Q: What chemical problem does this site pose?

A: The target, a hemerythrin-like domain-containing protein from Rhodospirillales, presents a helical face with a hydrophobic patch surrounded by charged side chains, mostly arginines. A binder has to cover the greasy middle while accommodating that rim. All the structures and outcomes here are computed, with none measured in a laboratory.

Q: The target sequence is: MPMASPQTLSTGVRDIDRGTEGLCYVMGRLFEPGVECRRQLNGHCDRTACTRLAALTKFMDRTFRQQESLMAEAAYPHEDHHRREHWRIIEQLRHMRDANVCADLDRQVVREVVAQWVSEHIPECDRRLGNWALTRRVRDPGR

The starting design, a 67-residue minibinder, is: QKTIKELLKESKKLLKELKKSKGKEAREIFHEIIWKLFQVDEKDDDKTDDKVDKLINKINKKVNKTN

Backbone model:
Amino acid sequence: MPMASPQTLSTGVRDIDRGTEGLCYVMGRLFEPGVECRRQLNGHCDRTACTRLAALTKFMDRTFRQQESLMAEAAYPHEDHHRREHWRIIEQLRHMRDANVCADLDRQVVREVVAQWVSEHIPECDRRLGNWALTRRVRDPGR
Amino acid sequence: QKTIKELLKESKKLLKELKKSKGKEAREIFHEIIWKLFQVDEKDDDKTDDKVDKLINKINKKVNKTN
């Protein structure tokens, strides 16, 4: 266990933190031993256009759209940068799917990509958004 | 293996239970609903995207209130 495993998933903004919790739960469960792709086991998957990888991508995109709606409502000045970081991971996952990466058979690769993204993105982008949202509420109570 | 309709129906029932739950139980129900909705997405049916979006938004807001 890394001694510096931070509790950096929380930004203090409940909508962001809850979306992050749901995403982390899906990623953790999807890569657990024994949670295998039934389509792969039953031979109904030709290993192209992986549906499990597509579902992960779609679920991440939903989480991102929720944050992006908050950014728009709060007039977040770094909205464009934050959206580009979201776009980059979504495009990376799409490229992996186009390359026939299988979220079951290649689970270590997929897990490393998304886990690294989350560990880098949340402290740099999501916490910054959370701080902006909280500071704006305090600084503008009469505006 | 459950159908999309069964997963959505179960998710709506669990949402009612989530509204009555607190603490650790509420978090466990939240996780189960999230997993069921992921399985809906895994069946690759774009027609249900709006329903899943709505449920996720409702679920996220309810857990925030109860925690």

How do they meet?

A: The binder's second helix lays Ile34, Trp35 and Phe38 across a patch that includes the target's Val26, Leu30 and Phe59. Its third helix runs past the target's Lys58, Arg62 and Arg18. Each step is compared with the parent sequence, the best design up to that point.

Q: What does Glu32Arg do in the binder's second helix?

A: It is predicted to be harmless. Glu32 forms a salt bridge with the target's Arg29, whereas arginine finds no lasting partner, so that ion pair seems dispensable.

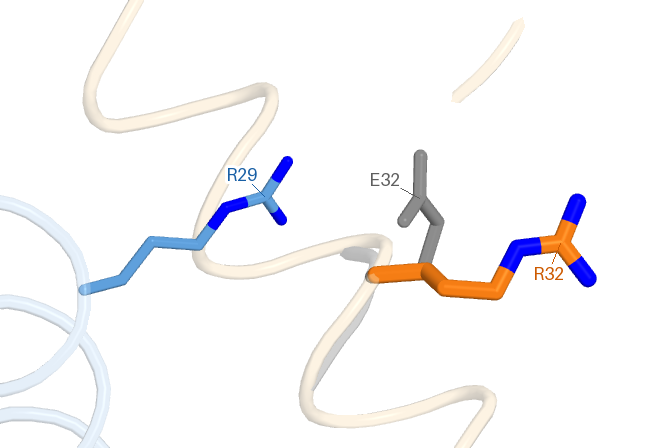
Glu32Arg near the target's Arg29, with the old side chain gray, the new one orange and target residues blue. Each close-up shows one of several predicted models, with close polar atoms joined by dashes; the description keeps to bonds found in a majority of the models.

Q: And Phe30Asn, on the same helix?

A: The modelled interaction stays about level. The ring rests against the target's Arg18, Glu21 and Gly22, and asparagine keeps none of these contacts. Their loss costs surprisingly little.

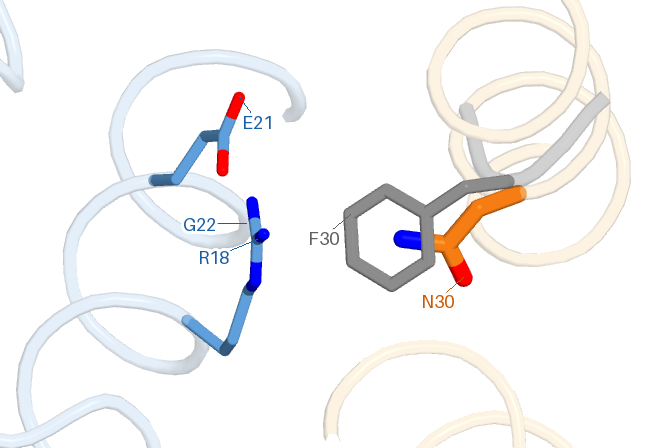
Phe30Asn with the target's Arg18, Glu21 and Gly22.

Q: What about Asp46Ser in the third helix?

A: Neither a gain nor a loss is predicted. Serine gives up a salt bridge to the target's Lys58, perhaps cheaply because the binder's Asp49 also pairs with that lysine.

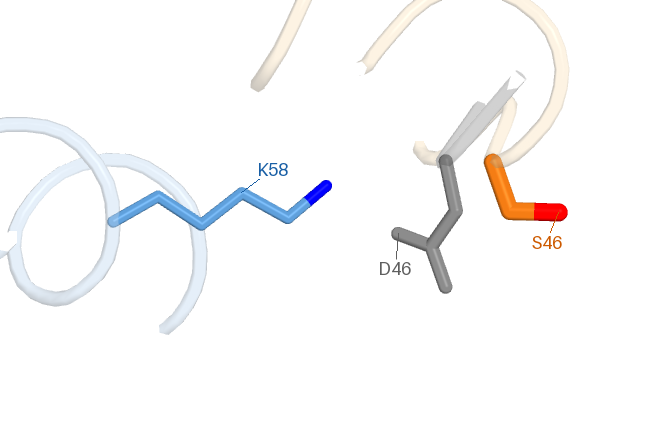
Asp46Ser beside the target's Lys58.

Q: How does Phe30Ala+Asn57Asp fare?

A: The pair is predicted to be neutral. Alanine loses the ring's contacts, again suggesting that they are optional. Asn57 only grazes the target's Gln66, and aspartate there holds on to nothing.

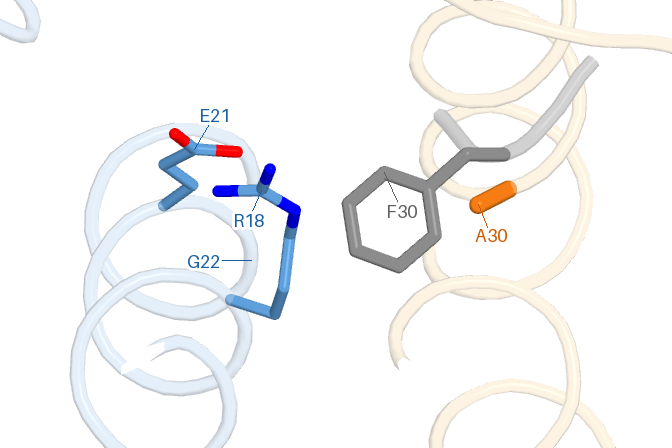
Phe30Ala with the target's Arg18, Glu21 and Gly22.

Q: And Phe30Val+Ile56Pro?

A: This is a large predicted loss, with no reliable binding arrangement to inspect. Ile56 lies in the third helix, just brushing the target's Phe59 and Arg62. Proline lacks the backbone NH that a helix uses for hydrogen bonding, and position 30 tolerates other small residues, so proline is the likelier cause, although it is not tested alone.

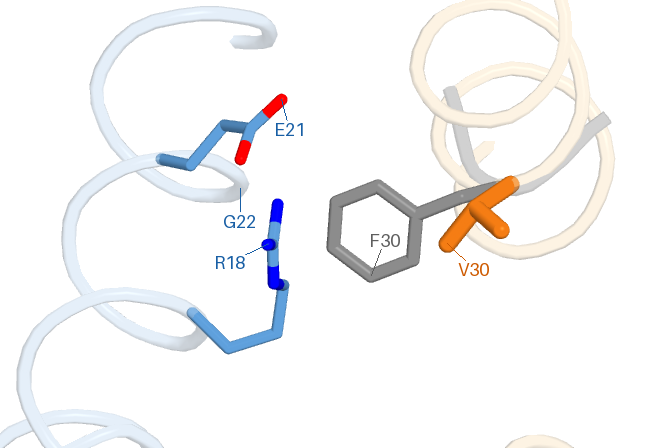
Phe30Val, laid onto the parent's pose, with the target's Arg18, Glu21 and Gly22.

Q: What happens with Trp35Phe?

A: Predicted binding hardly moves. Tryptophan lies against the target's Arg29, Leu30 and Val35, while phenylalanine keeps Arg29 and meets Tyr25 and Val26. Either ring apparently finds enough surface to cover.

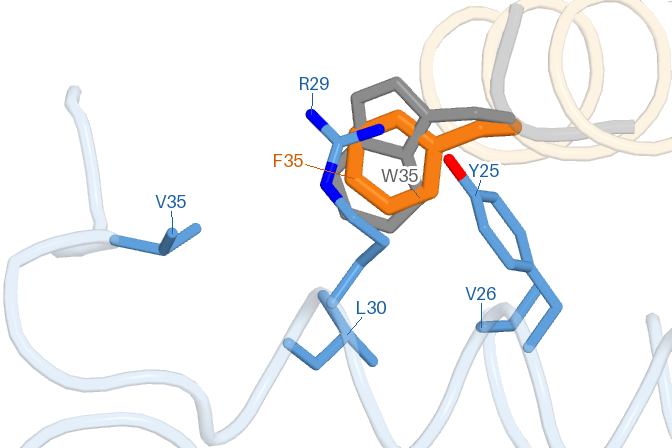
Trp35Phe among the target's Tyr25, Val26, Arg29, Leu30 and Val35.

Q: Next is Asp53Asn, in the third helix.

A: The change is predicted to be harmless. A salt bridge with the target's Arg62 becomes a hydrogen bond plus packing against the same arginine, so a neutral acceptor seems sufficient.

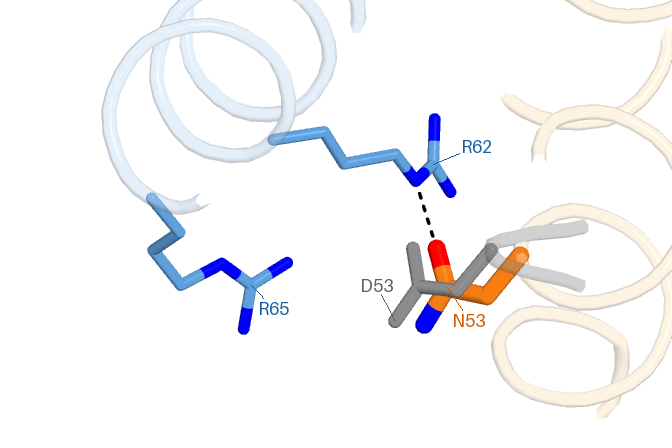
Asp53Asn near the target's Arg62 and Arg65.

Q: What about Gln1Met, at the binder's N-terminus?

A: The modelled complex is about as stable as before. Methionine settles against the target's Arg38, which glutamine only skims, but a contact from a loose end may be worth little.

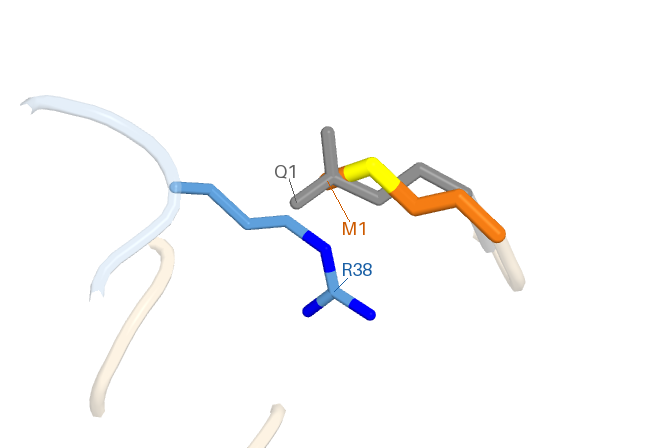
Gln1Met beside the target's Arg38.

Q: And Asn60His, further along the third helix?

A: No real difference is predicted. Asparagine leans on the target's Arg18 and hydrogen bonds to Gln66, while histidine makes only glancing contact with those residues and Gly19. Asparagine's contribution therefore looks modest.

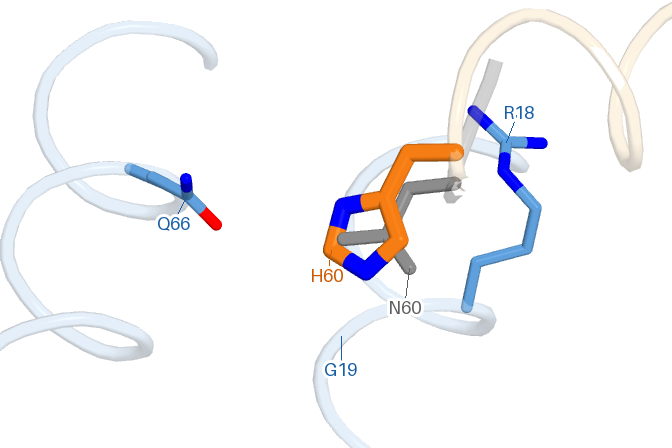
Asn60His with the target's Arg18, Gly19 and Gln66.

Q: What does Glu32Tyr+Ile34Phe do?

A: It is predicted to destabilize the complex. Tyrosine drops the salt bridge to the target's Arg29, and Phe34 touches Gly22 and Phe59 just as isoleucine does. Since that bridge is dispensable in Glu32Arg, crowding at position 34 is plausible, but the contacts do not show a cause.

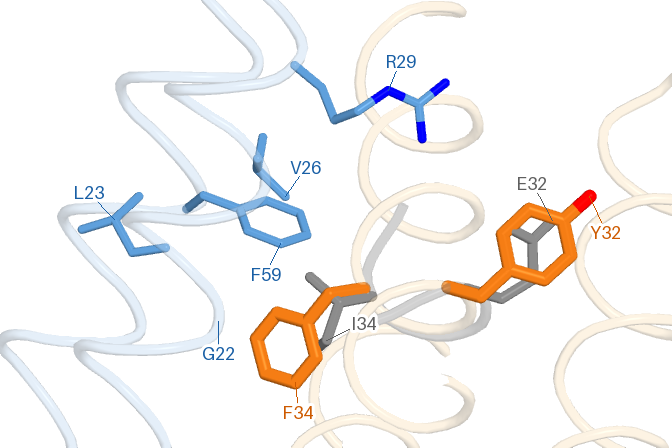
Glu32Tyr+Ile34Phe with the target's Gly22, Leu23, Val26, Arg29 and Phe59.

Q: And His31Ala+Val52Ile?

A: The modelled interaction gets weaker. Alanine still touches the target's Tyr25 but loses histidine's hydrogen bond to Glu21. Ile52 rests on the target's Arg62, as valine does. The missing polar contact may be responsible, though the added bulk at position 52 cannot be excluded.

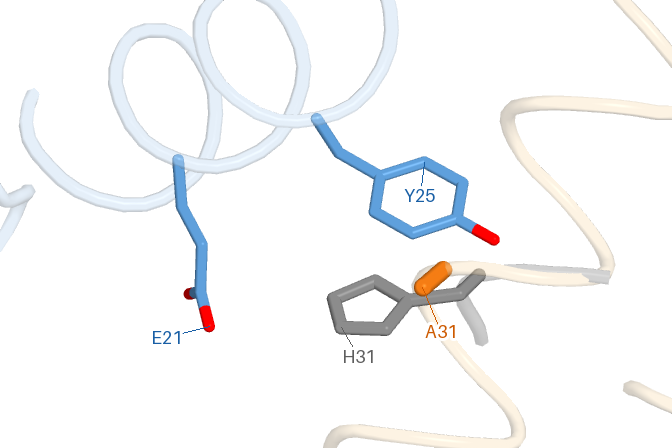
His31Ala with the target's Glu21 and Tyr25.

Q: What about Asp44Glu, in the loop between the second and third helices?

A: The prediction is essentially unchanged. Aspartate hardly reaches the target's Thr51, whereas the longer glutamate lies against it and pairs with Arg97. Exposed salt bridges often add little, because water already satisfies both charges.

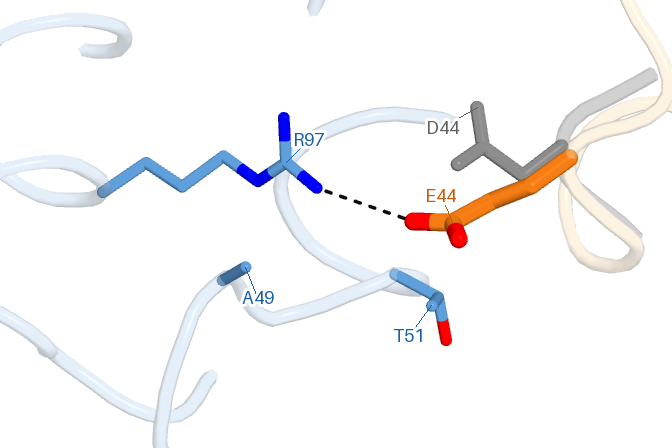
Asp44Glu near the target's Ala49, Thr51 and Arg97.

Q: How does Ile56Phe fare?

A: It is predicted to stabilize the complex, and this becomes the parent sequence. Where isoleucine just brushes the target's Phe59 and Arg62, the ring fits against both and also reaches Thr63 and Gln66. It probably fills spare room, extending the buried hydrophobic patch onto the binder's third helix.

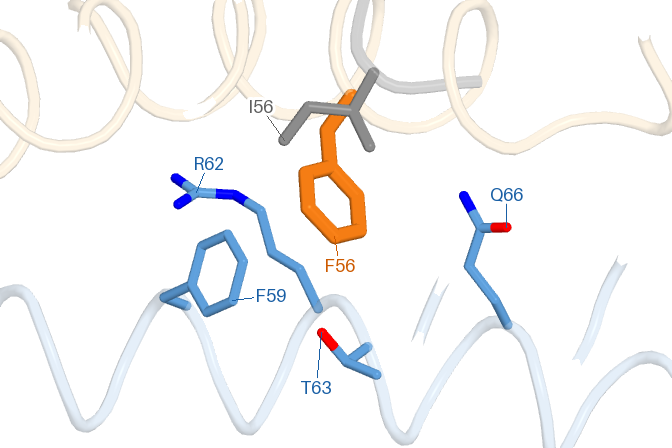
Ile56Phe with the target's Phe59, Arg62, Thr63 and Gln66.

Q: And Ile59Val, a turn further along that helix?

A: This is predicted to be harmless but not helpful. Isoleucine only grazes the target's Arg18 and valine makes no persistent contact, so little seems to be at stake.

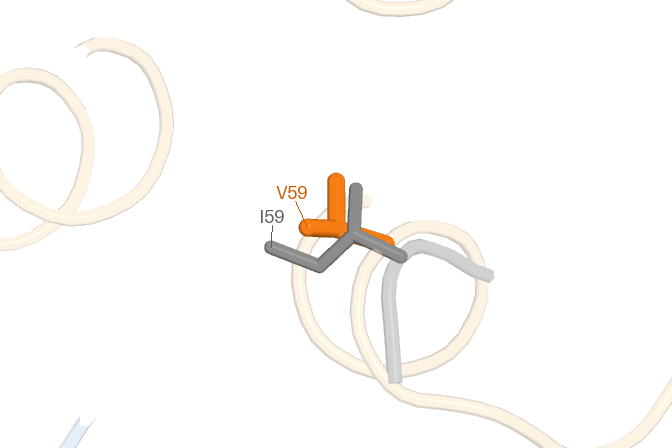
Ile59Val, with no target residue close enough to be drawn.

Q: What does Arg27Lys+Lys61Thr do?

A: Predicted binding stays near the parent's. The binder's Arg27, in the second helix, forms a salt bridge with the target's Glu21, which lysine scarcely reaches. Lys61 has no regular partner, and threonine merely skims the target's Asp15, Arg18 and Gln66.

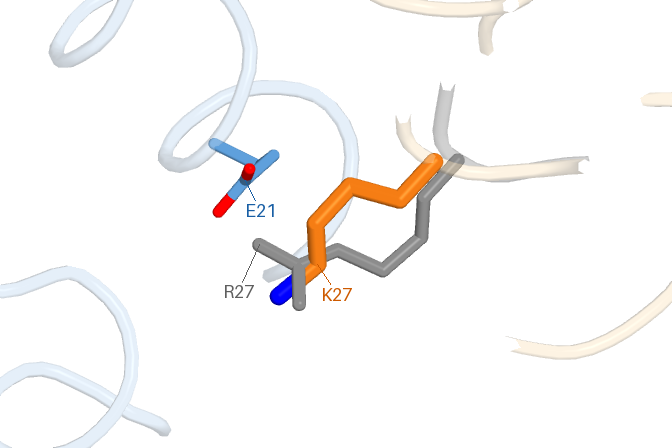
Arg27Lys beside the target's Glu21.

Q: And Glu42Gly+Asn60Asp?

A: The pair is predicted to be harmful. Glycine loses Glu42's salt bridge and packing with the target's Arg52, along with a backbone hydrogen bond to Thr51, and may loosen the end of the second helix. Asp60 gives up asparagine's packing on the target's Gln66 and forms no salt bridge with nearby Arg14 or Arg18. Either change could account for the loss.

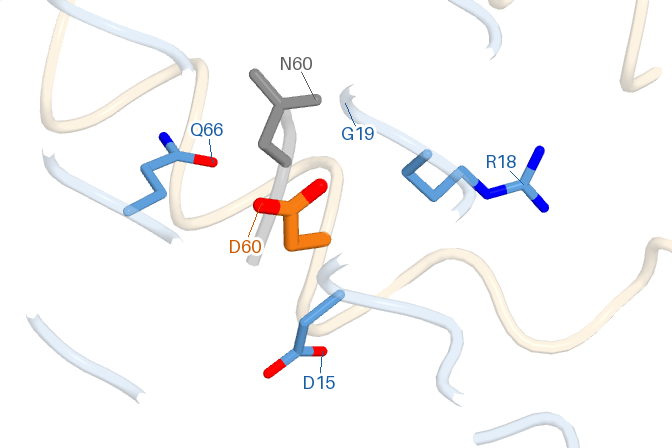
Asn60Asp with the target's Asp15, Arg18, Gly19 and Gln66.

Q: What about His31Lys+Asp49Asn?

A: This is a predicted gain, and both changes join Phe56 in the parent sequence. Lysine loses histidine's hydrogen bond to the target's Glu21 but still lies against Glu21 and Tyr25, bringing a positive charge near the acid. In the third helix, Asn49 replaces a salt bridge to the target's Lys58 with a hydrogen bond. Better charge matching at position 31 is a possible reason, but neither change is isolated.

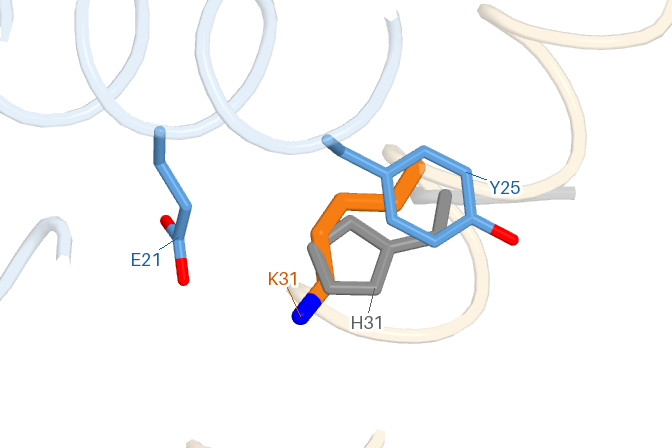
His31Lys with the target's Glu21 and Tyr25.

Q: And Asn60Met?

A: The modelled interaction gets stronger, so methionine is carried forward. In this parent, asparagine rests only on the target's Gln66, while methionine spans Gln66 and Arg18. The binder's Thr66 also gains a backbone hydrogen bond to that arginine. A flexible nonpolar chain probably suits the hydrocarbon stems of these polar residues, which histidine and aspartate only brush.

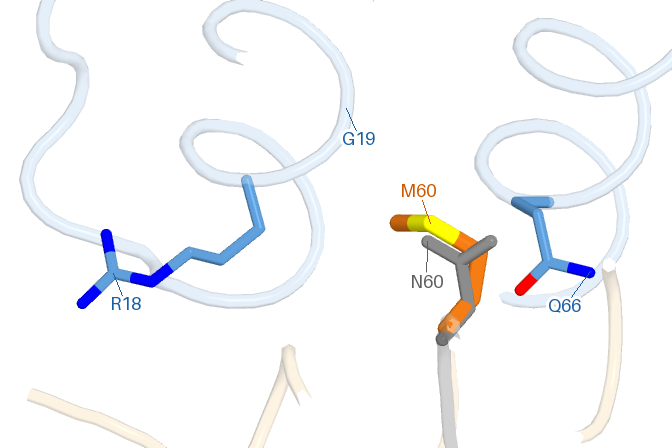
Asn60Met with the target's Arg18, Gly19 and Gln66.

Q: Which design is best overall?

A: It carries His31Lys+Asp49Asn+Ile56Phe+Asn60Met, a large predicted gain over the start. Its interface is modelled with confidence and includes a salt bridge from Lys31 to the target's Glu21.

Its sequence is: QKTIKELLKESKKLLKELKKSKGKEAREIFKEIIWKLFQVDEKDDDKTNDKVDKLFNKIMKKVNKTN

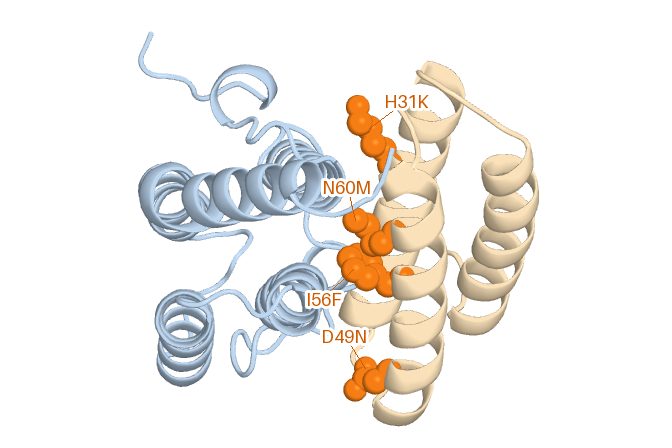
The final complex, with the target pale blue, the binder pale orange and the side chains that differ from the start as orange spheres.

Q: What does this target want from a binder?

A: The predictions favor a broad nonpolar center. On the binder, that means isoleucine at 34, an aromatic ring at 35, and Phe38, which is never varied, over the target's Val26, Leu30, Ala55 and Leu56. The clearest individual gains come from extending this surface, with phenylalanine at 56 against the target's Phe59 and Arg62, and methionine at 60 between Arg18 and Gln66.

At the rim they favor lysine at binder position 31, facing the target's Glu21, together with asparagine at 49, facing Lys58. The binder's Asp41 and Glu42 remain paired with the target's Arg62 and Arg52, whereas its salt bridges from positions 32, 46 and 53 each appear dispensable.

Above all, the predictions argue against proline within the third helix. They also caution against extra bulk at 34, alanine at 31 and glycine at 42, though each of these is seen only alongside another change.